Mutations at the interface of a minibinder and a DAGKc domain-containing protein

The target was a DAGKc domain-containing protein from Micrococcaceae, or possibly one domain of it: MSGAEFGGTVLLLVNPTSGRGRSMKLLPRTVAALEAAGFTPAVVITDNLADATEHARAAEAGSLIAVLGGDGFLGATAAGARDSGAVLLPLAGGRGNDTVRRLGLELDPVKAIENLALLKSRELDLGLVNGRPYLGVANVGFDGLANEYGNSARLNLGPFVYLYGGLRAFLEWKNVTFTVSVDGKATIFPGWLVAVGNVGQYGGGLRICPLALVDDGLLDVVSLGRASILGVAAMFLRSYRGSHLGQRNISFSRGNTVTISASKPLNIYADGEMAGPLPAVLEVAPAAVKVLVPESSPVLR

The starting design was an 82-residue minibinder with three helices: SEEERRRERKERIAELAFEIGVLLFTRIEENGETPEVRELFDEYERIDDYYEDRLEDDDDDDDDFLDELLERLEKLFAKIRR

Predicted complex (target, then binder):
Amino acid sequence: MSGAEFGGTVLLLVNPTSGRGRSMKLLPRTVAALEAAGFTPAVVITDNLADATEHARAAEAGSLIAVLGGDGFLGATAAGARDSGAVLLPLAGGRGNDTVRRLGLELDPVKAIENLALLKSRELDLGLVNGRPYLGVANVGFDGLANEYGNSARLNLGPFVYLYGGLRAFLEWKNVTFTVSVDGKATIFPGWLVAVGNVGQYGGGLRICPLALVDDGLLDVVSLGRASILGVAAMFLRSYRGSHLGQRNISFSRGNTVTISASKPLNIYADGEMAGPLPAVLEVAPAAVKVLVPESSPVLR
Amino acid sequence: SEEERRRERKERIAELAFEIGVLLFTRIEENGETPEVRELFDEYERIDDYYEDRLEDDDDDDDDFLDELLERLEKLFAKIRR
């Protein structure tokens, strides 16, 4: 279904805290752009991620939801839209906006709306972490710990929050052995992290799963085994270009079902939100949510 | 002690890895991947390959190795800052 075939009332969900208020600053221009495109926007400023999920769940099947926020907000909205059959228009209102970037959508919400006729509705896969939907990346290990330290330092370095927190996390990292099973094939390795990508980008430009497709019914699994601290940093730098899969001790595979456990207590994150402790079971939910994307999107088959 | 000095060298190596990474990423964000930036990143990768080779052989605690690694990282750090 082409984006040009939508009209009338459009639900505009807004995360007021996305991008340290960026979504709220963009809201007037976003509303104006929707009106100029012939829509009547019904603006909802959500209280939290669960509120976004419930509004999307309550929407009519086939209706359009414009989603102004960051990656976590988009993921929460996608979870609800999976149940309702609503169609999502992602609008970049956060800091990283990794899903918008990876899908090939305009980063300026006004331009995204102006280009609506160039978009088509596609059914995208979702990942599930113990049944909880995510759209971007689920991750566990050093990157989660580095993010926690970066956040506690109250630094606003964008994608470098992982690198800044990395030294602090390195001093506390010890002897983590991961057990990862992909479709029943288990591997055990000493390592730094495991990432399970659907869209496959996080951290404001880090294409951790650079080969991920959102319509192939598969999750991409990338792990970093034994490495020096230079190797860890190099992986993140290379992932900006998606070139880290050739690096030493990087493992790559694909599957429908992934299980992760570790020799040390760790929490898994999904779309930037804590999703609970290991062990975790991850599954693909194929063709789970309808999203307006360009035909040229790099993450479509 | 010698063990304490070795530990301090390893901690400095980790600090340099972080700082170099931040500077290279900042350059990429500001200027894109210019040939200069690509060469700096390639140099970082060569230093990492050297470290990884020694780590794989469990030969990464040699004082001469750690001093050489530090020297190369310090030179790269200084080059990036200029």
């Amino acid at each position: 279904m082409s984006g040009a075939e939508f009209g009338g009332t459009v639900l505009l969900l807004v995360n007021p805290t996305s991008g340290r208020g960026r979504s709220m600053k963009l809201l007037p221009r976003t509303v104006a752009a929707l009106e100029a495109a012939g829509f009547t926007p019904a603006v909802v400023i959500t209280d939290n991620l669960a509120d976004a999920t419930e509004h999307a769940r309550a929407a009519e099947a086939g209706s359009l939801i414009a989603v102004l926020g960051g990656d976590g907000f988009l993921g929460a909205t996608a979870a609800g839209a999976r149940d309702s059959g609503a169609v999502l228009l992602p609008l970049a209102g956060g800091r990283g906006n990794d899903t918008v970037r990876r899908l090939g959508l305009e980063l300026d919400p006004v331009k995204a709306i102006e280009n609506l006729a160039l978009l088509k509705s596609r059914e995208l896969d979702l990942g599930l972490v113990n049944g909880r939907p995510y759209l971007g990346v689920a991750n566990v290990g050093f990157d989660g710990l580095a993010n926690e330290y970066g956040n506690s330092a109250r630094l606003n370095l964008g994608p470098f929050v992982y690198l800044y927190g990395g030294l602090r996390a390195f001093l506390e990292w010890k002897n983590v052995t991961f057990t990862v099973s992909v479709d029943g094939k288990a591997t055990i390795f000493p390592g730094w992290l495991v990432a399970v990508g659907n869209v496959g980008q996080y951290g404001g430009g880090l294409r951790i799963c650079p080969l991920a497709l959102v319509d192939d019914g598969l999750l991409d699994v990338v792990s970093l085994g034994r490495a020096s601290i230079l190797g860890v940093a190099a992986m993140f730098l290379r992932s900006y270009r998606g070139s880290h899969l050739g690096q030493r001790n990087i493992s790559f595979s694909r599957g429908n079902t992934v299980t992760i456990s570790a020799s040390k207590p760790l929490n898994i994150y999904a779309d930037g939100e804590m999703a609970g402790p290991l062990p975790a079971v991850l599954e693909v939910a194929p063709a789970a949510v309808k999203v307006l994307v360009p035909e040229s999107s790099p993450v479509l088959r | 002690s010698e063990e304490e000095r070795r530990r301090e060298r390893k901690e400095r190596i980790a600090e340099l890895a972080f700082e170099i990474g931040v500077l290279l990423f900042t350059r990429i964000e500001e200027n894109g991947e210019t040939p200069e930036v690509r060469e700096l990143f390639d140099e970082y990768e060569r230093i990492d390959d050297y470290y990884e080779d020694r780590l794989e052989d469990d030969d990464d605690d040699d004082d001469d190795f750690l001093d050489e690694l530090l020297e190369r990282l310090e030179k790269l750090f200084a080059k990036i800052r200029r």

All structures and outcomes described here were computed, and none was measured in an experiment.

The site was a largely hydrophobic surface, formed by target residues such as F160, L163, L167, I229, L230 and L237 and bordered by the arginines R226, R238, R241 and R248. The binder's first helix lay along the nonpolar patch, while its second crossed target L230 and presented acidic side chains to the rim. Each step mutated the best design so far and was compared with it.

Step 1 introduced G21->V/R54->A, and the variant came out ahead in the prediction. In the first helix, binder G21 had only grazed target F160, L163 and L237, whereas valine rested against A233 and L237. A small branched side chain plausibly filled space that glycine had left empty. Position 54, in the second helix, had no lasting contact with the target as either residue. Both mutations were carried forward.

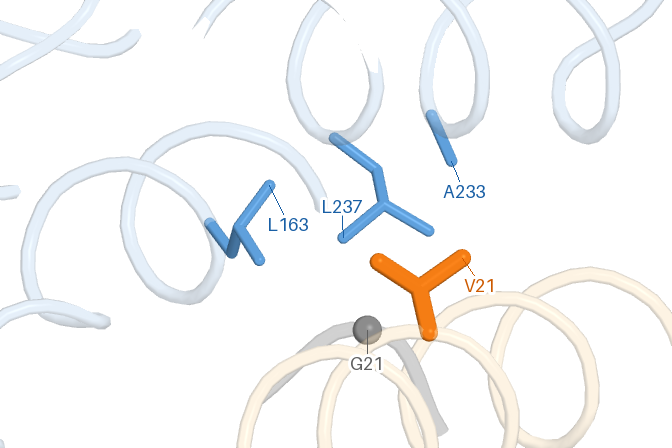
G21->V beside target L163, A233 and L237, with the old side chain gray, the new one orange and target residues blue, as in all the close-ups. Each close-up shows one of several predicted models, with close polar atoms joined by dashes; the discussion ignores those that don't recur across predictions.

In step 2, F41->T/E45->Q/E56->G made predicted binding far weaker. From the second helix, binder F41 had leaned on target L237 and R238, while E45 and E56 had formed salt bridges with R238 and R248. The variant could not be placed reliably, so its contacts were unknown. An aromatic ring and two negative charges had gone together, and the loss could not be assigned to any one of them.

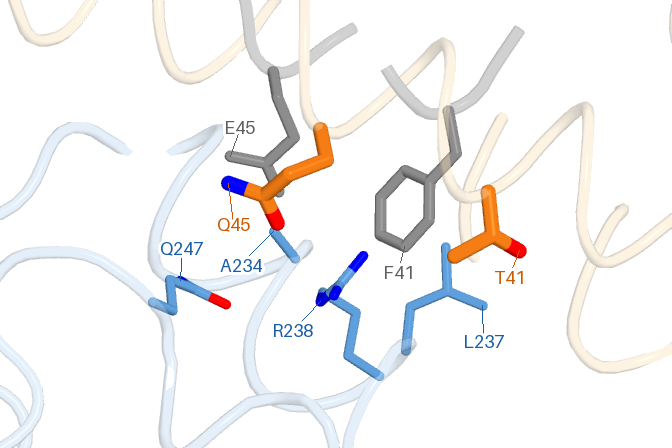
E45->Q and F41->T with target A234, L237, R238 and Q247.

E33->D, in step 3, left the prediction about level. Binder E33, in the loop after the first helix, had both lain against target R241 and paired with its charge. The shorter aspartate kept only the salt bridge, which suggested that side-chain length mattered little here. The design retained E33.

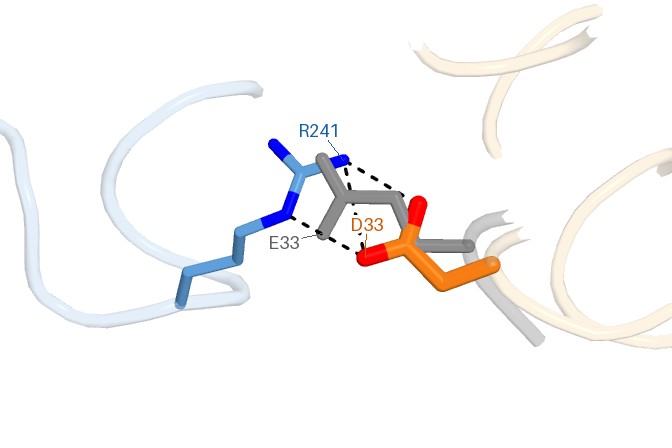
E33->D near target R241, with the old binder laid onto the new pose.

With F18->G/D49->W in step 4, the design was much less likely to bind, by the model. Binder F18 in the first helix had been in contact with target L163 and Y164, and D49 in the second had paired with R248. No dependable arrangement of the complex emerged. Glycine would remove the ring and could loosen the helix, while tryptophan could not replace the salt bridge, so either might have contributed.

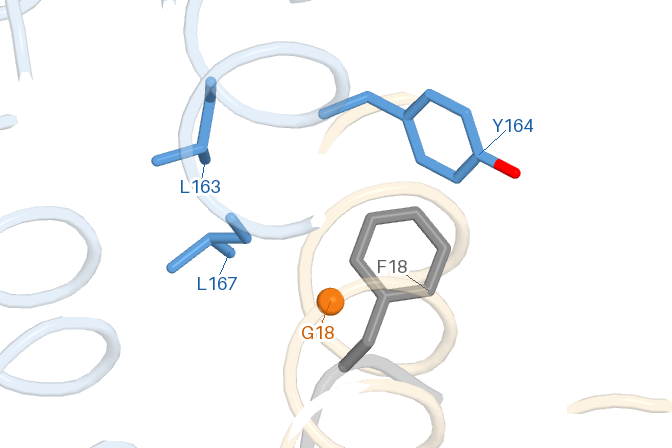
F18->G with target L163, Y164 and L167.

Step 5 combined A17->R/F25->L/F41->L and came out far behind in the prediction. Binder A17 had sat against target L230, F25 against P159, F160, L237 and Y240, and F41 against L237 and R238. The variant's position on the target was uncertain. A long, charged arginine seemed a poor neighbor for L230, but the simultaneous shrinking of both aromatic residues was an equally possible cause.

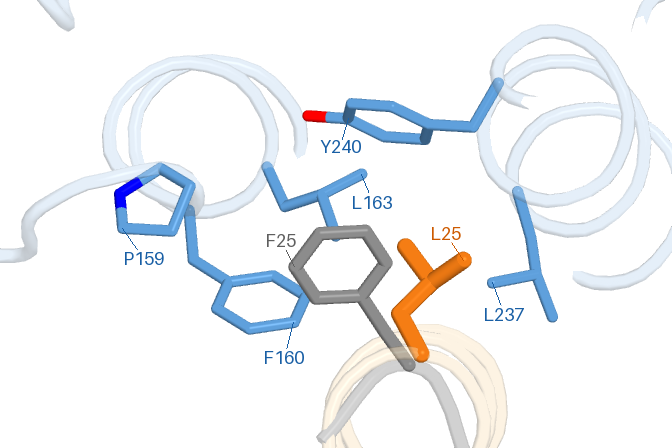
F25->L among target P159, F160, L163, L237 and Y240, with the variant laid onto the earlier design's pose.

The predicted effect of E45->D/L55->E, in step 6, was strongly negative. Binder E45 had paired with target R238, and L55, late in the second helix, had touched S228 and made a backbone hydrogen bond to R226. The model found no convincing fit for the variant. Aspartate may have been too short to reach R238, or another carboxylate may have been unwelcome on an already acidic helix.

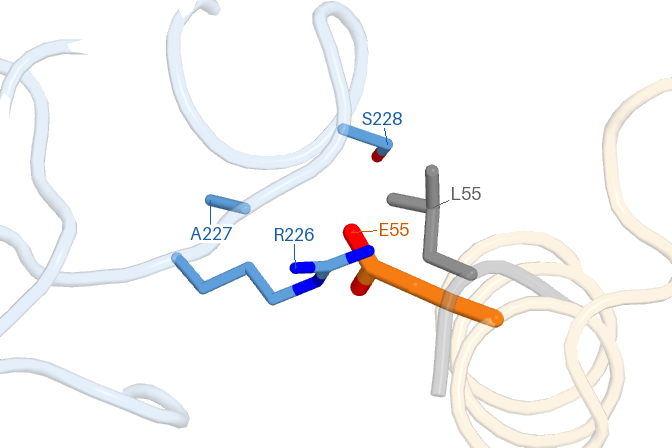
L55->E beside target R226, A227 and S228, with the variant laid onto the earlier design's pose.

Step 7 tested E52->K, and predicted binding was essentially unchanged. Binder E52 in the second helix had contacted target A227, S228 and R248, hydrogen bonding to both the side chain and backbone of S228. Lysine gave up these interactions and brought a like charge near R248, whose salt bridges with binder D53 and E56 also disappeared. The contacts did not explain the level outcome, though it suggested that this edge of the site was forgiving. E52 stayed in place.

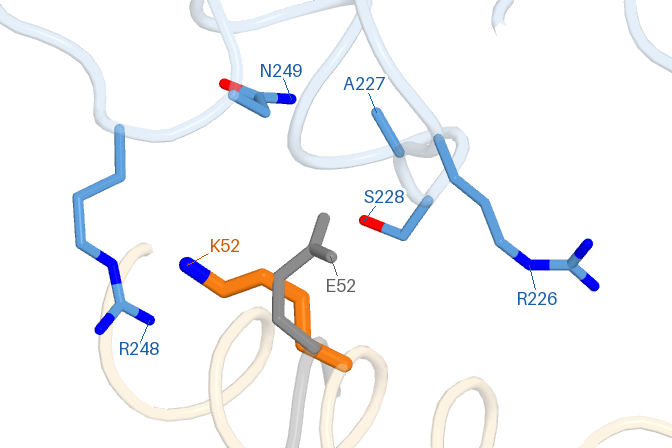
E52->K with target R226, A227, S228, R248 and N249.

In step 8, the V21->W/D48->V/L73->Y variant was predicted to bind far more weakly. Binder V21 had nestled against target A233 and L237. D48 in the second helix had hydrogen bonded to S228 and the backbone of G231, and both it and L73 in the third helix had touched L230. No trustworthy complex was obtained. The larger rings may have crowded the interface, and a valine side chain could not supply the hydrogen bonds of D48.

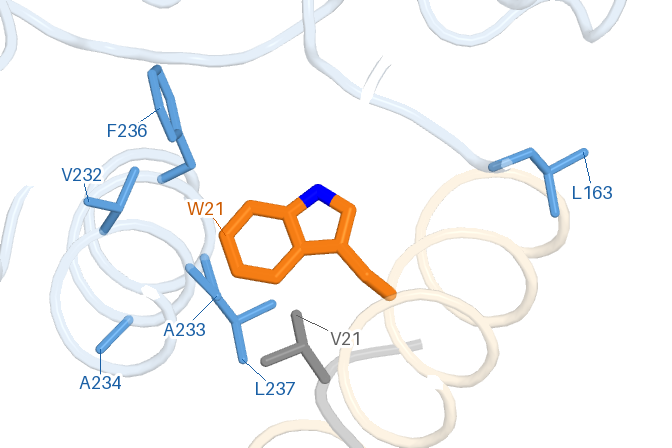
V21->W with target L163, V232, A233, A234, F236 and L237.

Step 9 made the single mutation V22->S, and predicted binding was stronger. Binder V22 in the first helix had only brushed target F160 and L163, whereas serine settled against F160 as the whole binder shifted. Binder E15 and E19 now reached target Y164 and L155, although A14 left F170, L24 left L237, and K10 approached the like charge of target K174. Since a polar group had no obvious advantage beside phenylalanine, the smaller size of serine may have let the helix seat better. S22 was kept.

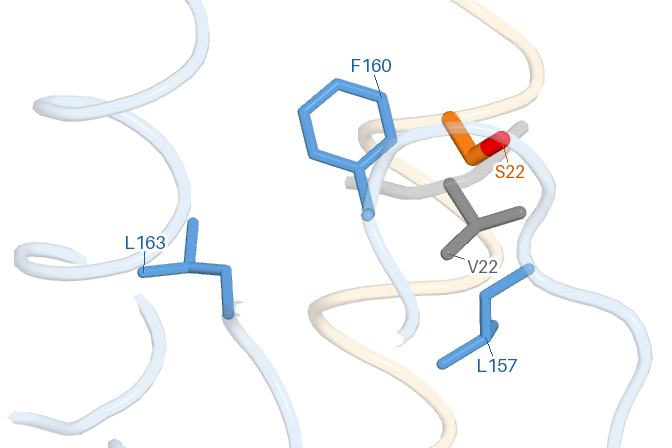
V22->S near target L157, F160 and L163.

F18->D/Y51->W/D61->E followed in step 10 and fell well behind in the prediction. Binder F18 had by then been surrounded by target L163, Y164, L167, I229 and A233. Y51 in the second helix had covered S228 and L230, while D61, in a loop, had scarcely reached K174. The variant's placement remained unresolved. Burying a carboxylate among nonpolar residues was a likely cost, consistent with the earlier removal of F18, but neither step had changed that position alone.

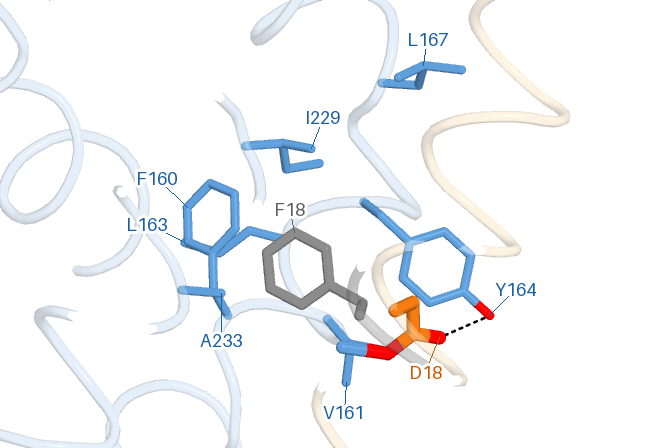
F18->D with target residues including F160, L163, Y164, L167, I229 and A233.

For A17->I/V21->W/E29->F, in step 11, the predicted effect was sharply negative. Along the first helix, binder A17 had met target L230, V21 had met A233 and L237, and E29 had lain just within reach of R241. The model could not settle on a complex. Both variants containing W21 had now fared poorly, as had both that enlarged A17. This hinted at limited room on that face of the helix, although other mutations were always present.

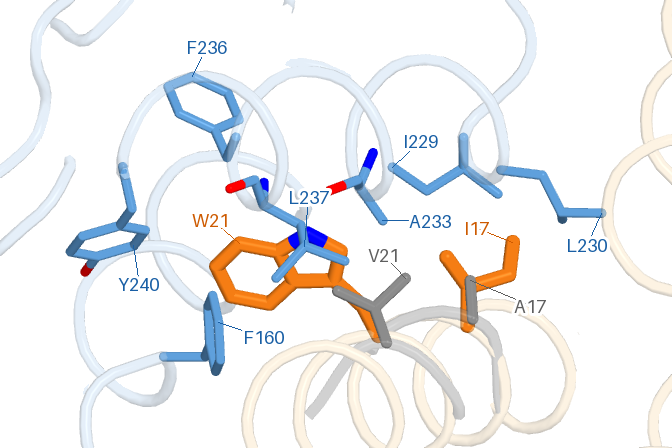
V21->W and A17->I with target residues including I229, L230, A233 and L237, the variant being laid onto the earlier design's pose.

Step 12 brought in A14->L/F25->M/L70->I, and the design was predicted to bind much more tightly. Binder A14 in the first helix had touched only target I229, but leucine extended to L167, R168 and L171 as well. M25 preserved the contacts of F25 with target F160, L237 and Y240 and added F236. Position 70, in the third helix, stayed clear of the target. Elsewhere, binder V21 gained target L163, and F41 and Y44 gained A234, while A17 lost L230 and K10 moved away from K174. Fuller hydrophobic packing by leucine and the flexible methionine was a reasonable explanation, though their shares could not be separated. All three mutations were adopted.

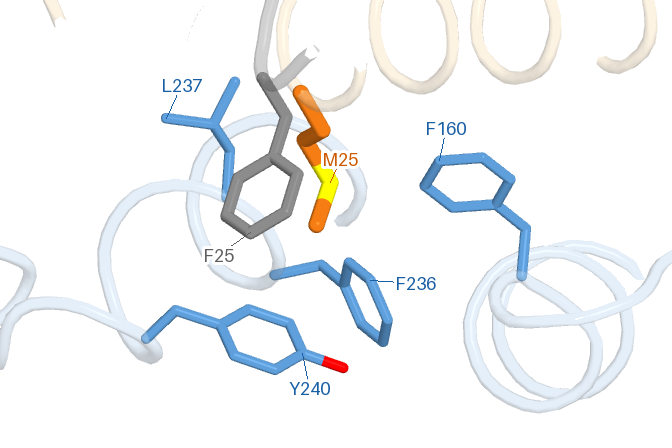
F25->M among target F160, F236, L237 and Y240.

After D48->W in step 13, predicted binding was much weaker. Binder D48 had hydrogen bonded to target S228 and the backbone of G231 while touching L230, whereas tryptophan simply lay against A234. The binder shifted, pulling its L14 off target L171 and I229 and its V21 off L163. New contacts, including a salt bridge from binder E29 to target R101, evidently did not compensate. This lone mutation suggested that the compact aspartate helped anchor the binder, through its hydrogen bonds, its size or both.

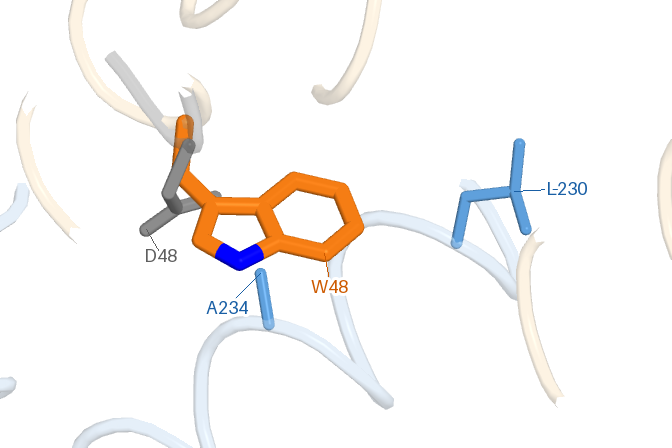
D48->W with target L230 and A234, the old binder being laid onto the new pose.

Step 14, the reversion A54->R, made no appreciable difference to the prediction. Neither residue at this binder position engaged the target consistently. That indifference, although seen in a later design, pointed to G21->V as the likely source of the gain in step 1. A54 was retained.

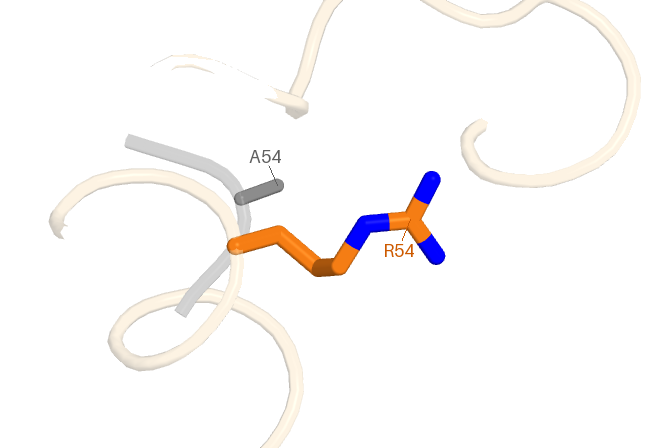
A54->R, with no target residue close enough to be drawn.

In step 15, K10->E/T26->R/E45->Q left the design far less likely to bind, by the model. In the first helix, binder position 10 only skimmed target L171 before and after, and R26 lost the faint contact of T26 with F160. Q45 gave up the salt bridge to target R238 and merely grazed A234. Binder M25 also slipped off target F160 and F236, and V21 off L163. Every variant that altered E45 had done badly, which implicated its salt bridge without isolating it.

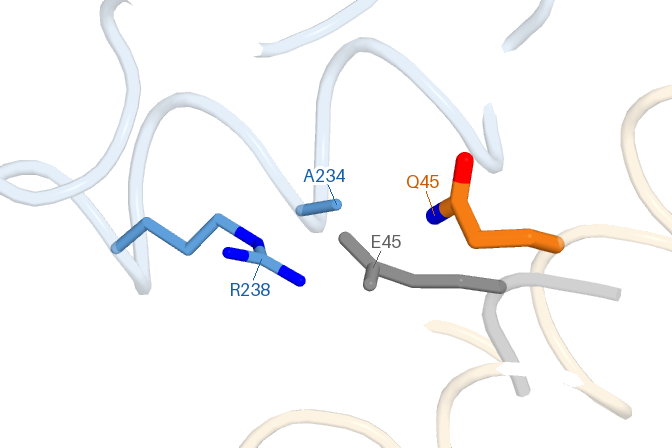
E45->Q near target A234 and R238.

Step 16 introduced L14->F, and the variant finished far behind in the prediction. Binder L14 had fitted among target L167, R168, L171 and I229. Phenylalanine kept L167 and I229 but exchanged the others for L163, G166 and F170. Binder V21 lost target L163 and A233, and M25 lost F160, despite new contacts such as F18 with L237. The larger, rigid ring appeared to disturb packing further along the helix, so hydrophobicity alone did not seem sufficient here.

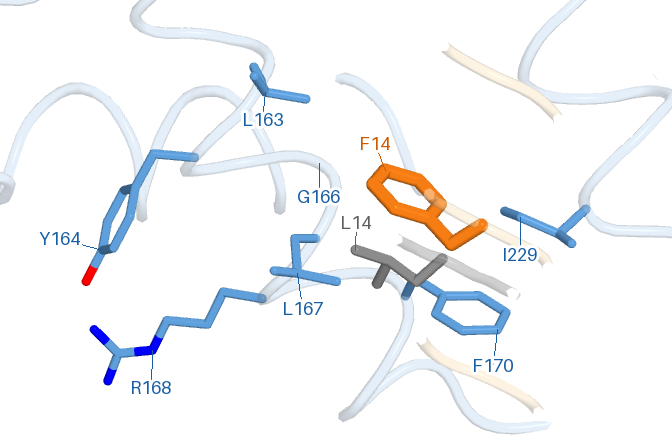
L14->F with target L163, Y164, G166, L167, R168, F170 and I229.

The best design overall was that of step 12, which carried A14->L/G21->V/V22->S/F25->M/R54->A/L70->I. It was predicted to bind far more tightly than the starting design, and its interface was modelled with confidence.

Its sequence was: SEEERRRERKERILELAFEIVSLLMTRIEENGETPEVRELFDEYERIDDYYEDALEDDDDDDDDFLDELIERLEKLFAKIRR

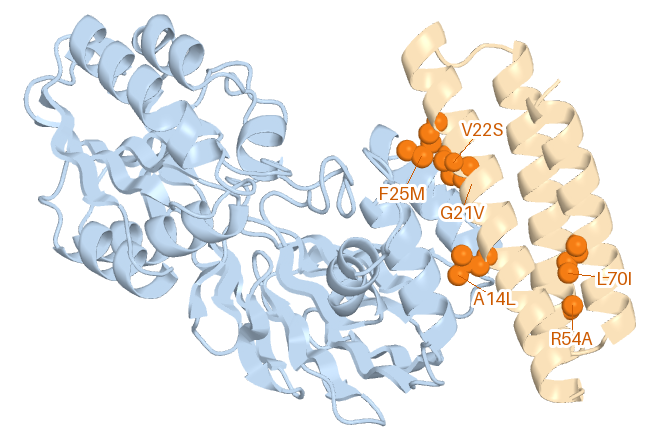
The whole final complex, with the target pale blue, the binder pale orange and the side chains that differ from the start as orange spheres.

Taken together, the predictions favored a first helix closely matched to the target's hydrophobic patch. This meant leucine at binder position 14 against target L167, L171 and I229, valine at 21 against A233 and L237, and a small serine at 22 beside F160. With less direct evidence, they favored an aromatic residue at 18 against L163 and Y164, and methionine at 25 near F236 and Y240.

On the second helix, the predictions favored aspartate at 48 for target S228 and G231 and, more tentatively, phenylalanine at 41 and glutamate at 45 near R238. Binder positions 33, 52 and 54 tolerated the substitutions tried. The clearest things to avoid were bulky rings at 14 and 48, followed by large side chains at 17 and 21 and the loss of the ring at 18 or the glutamate at 45.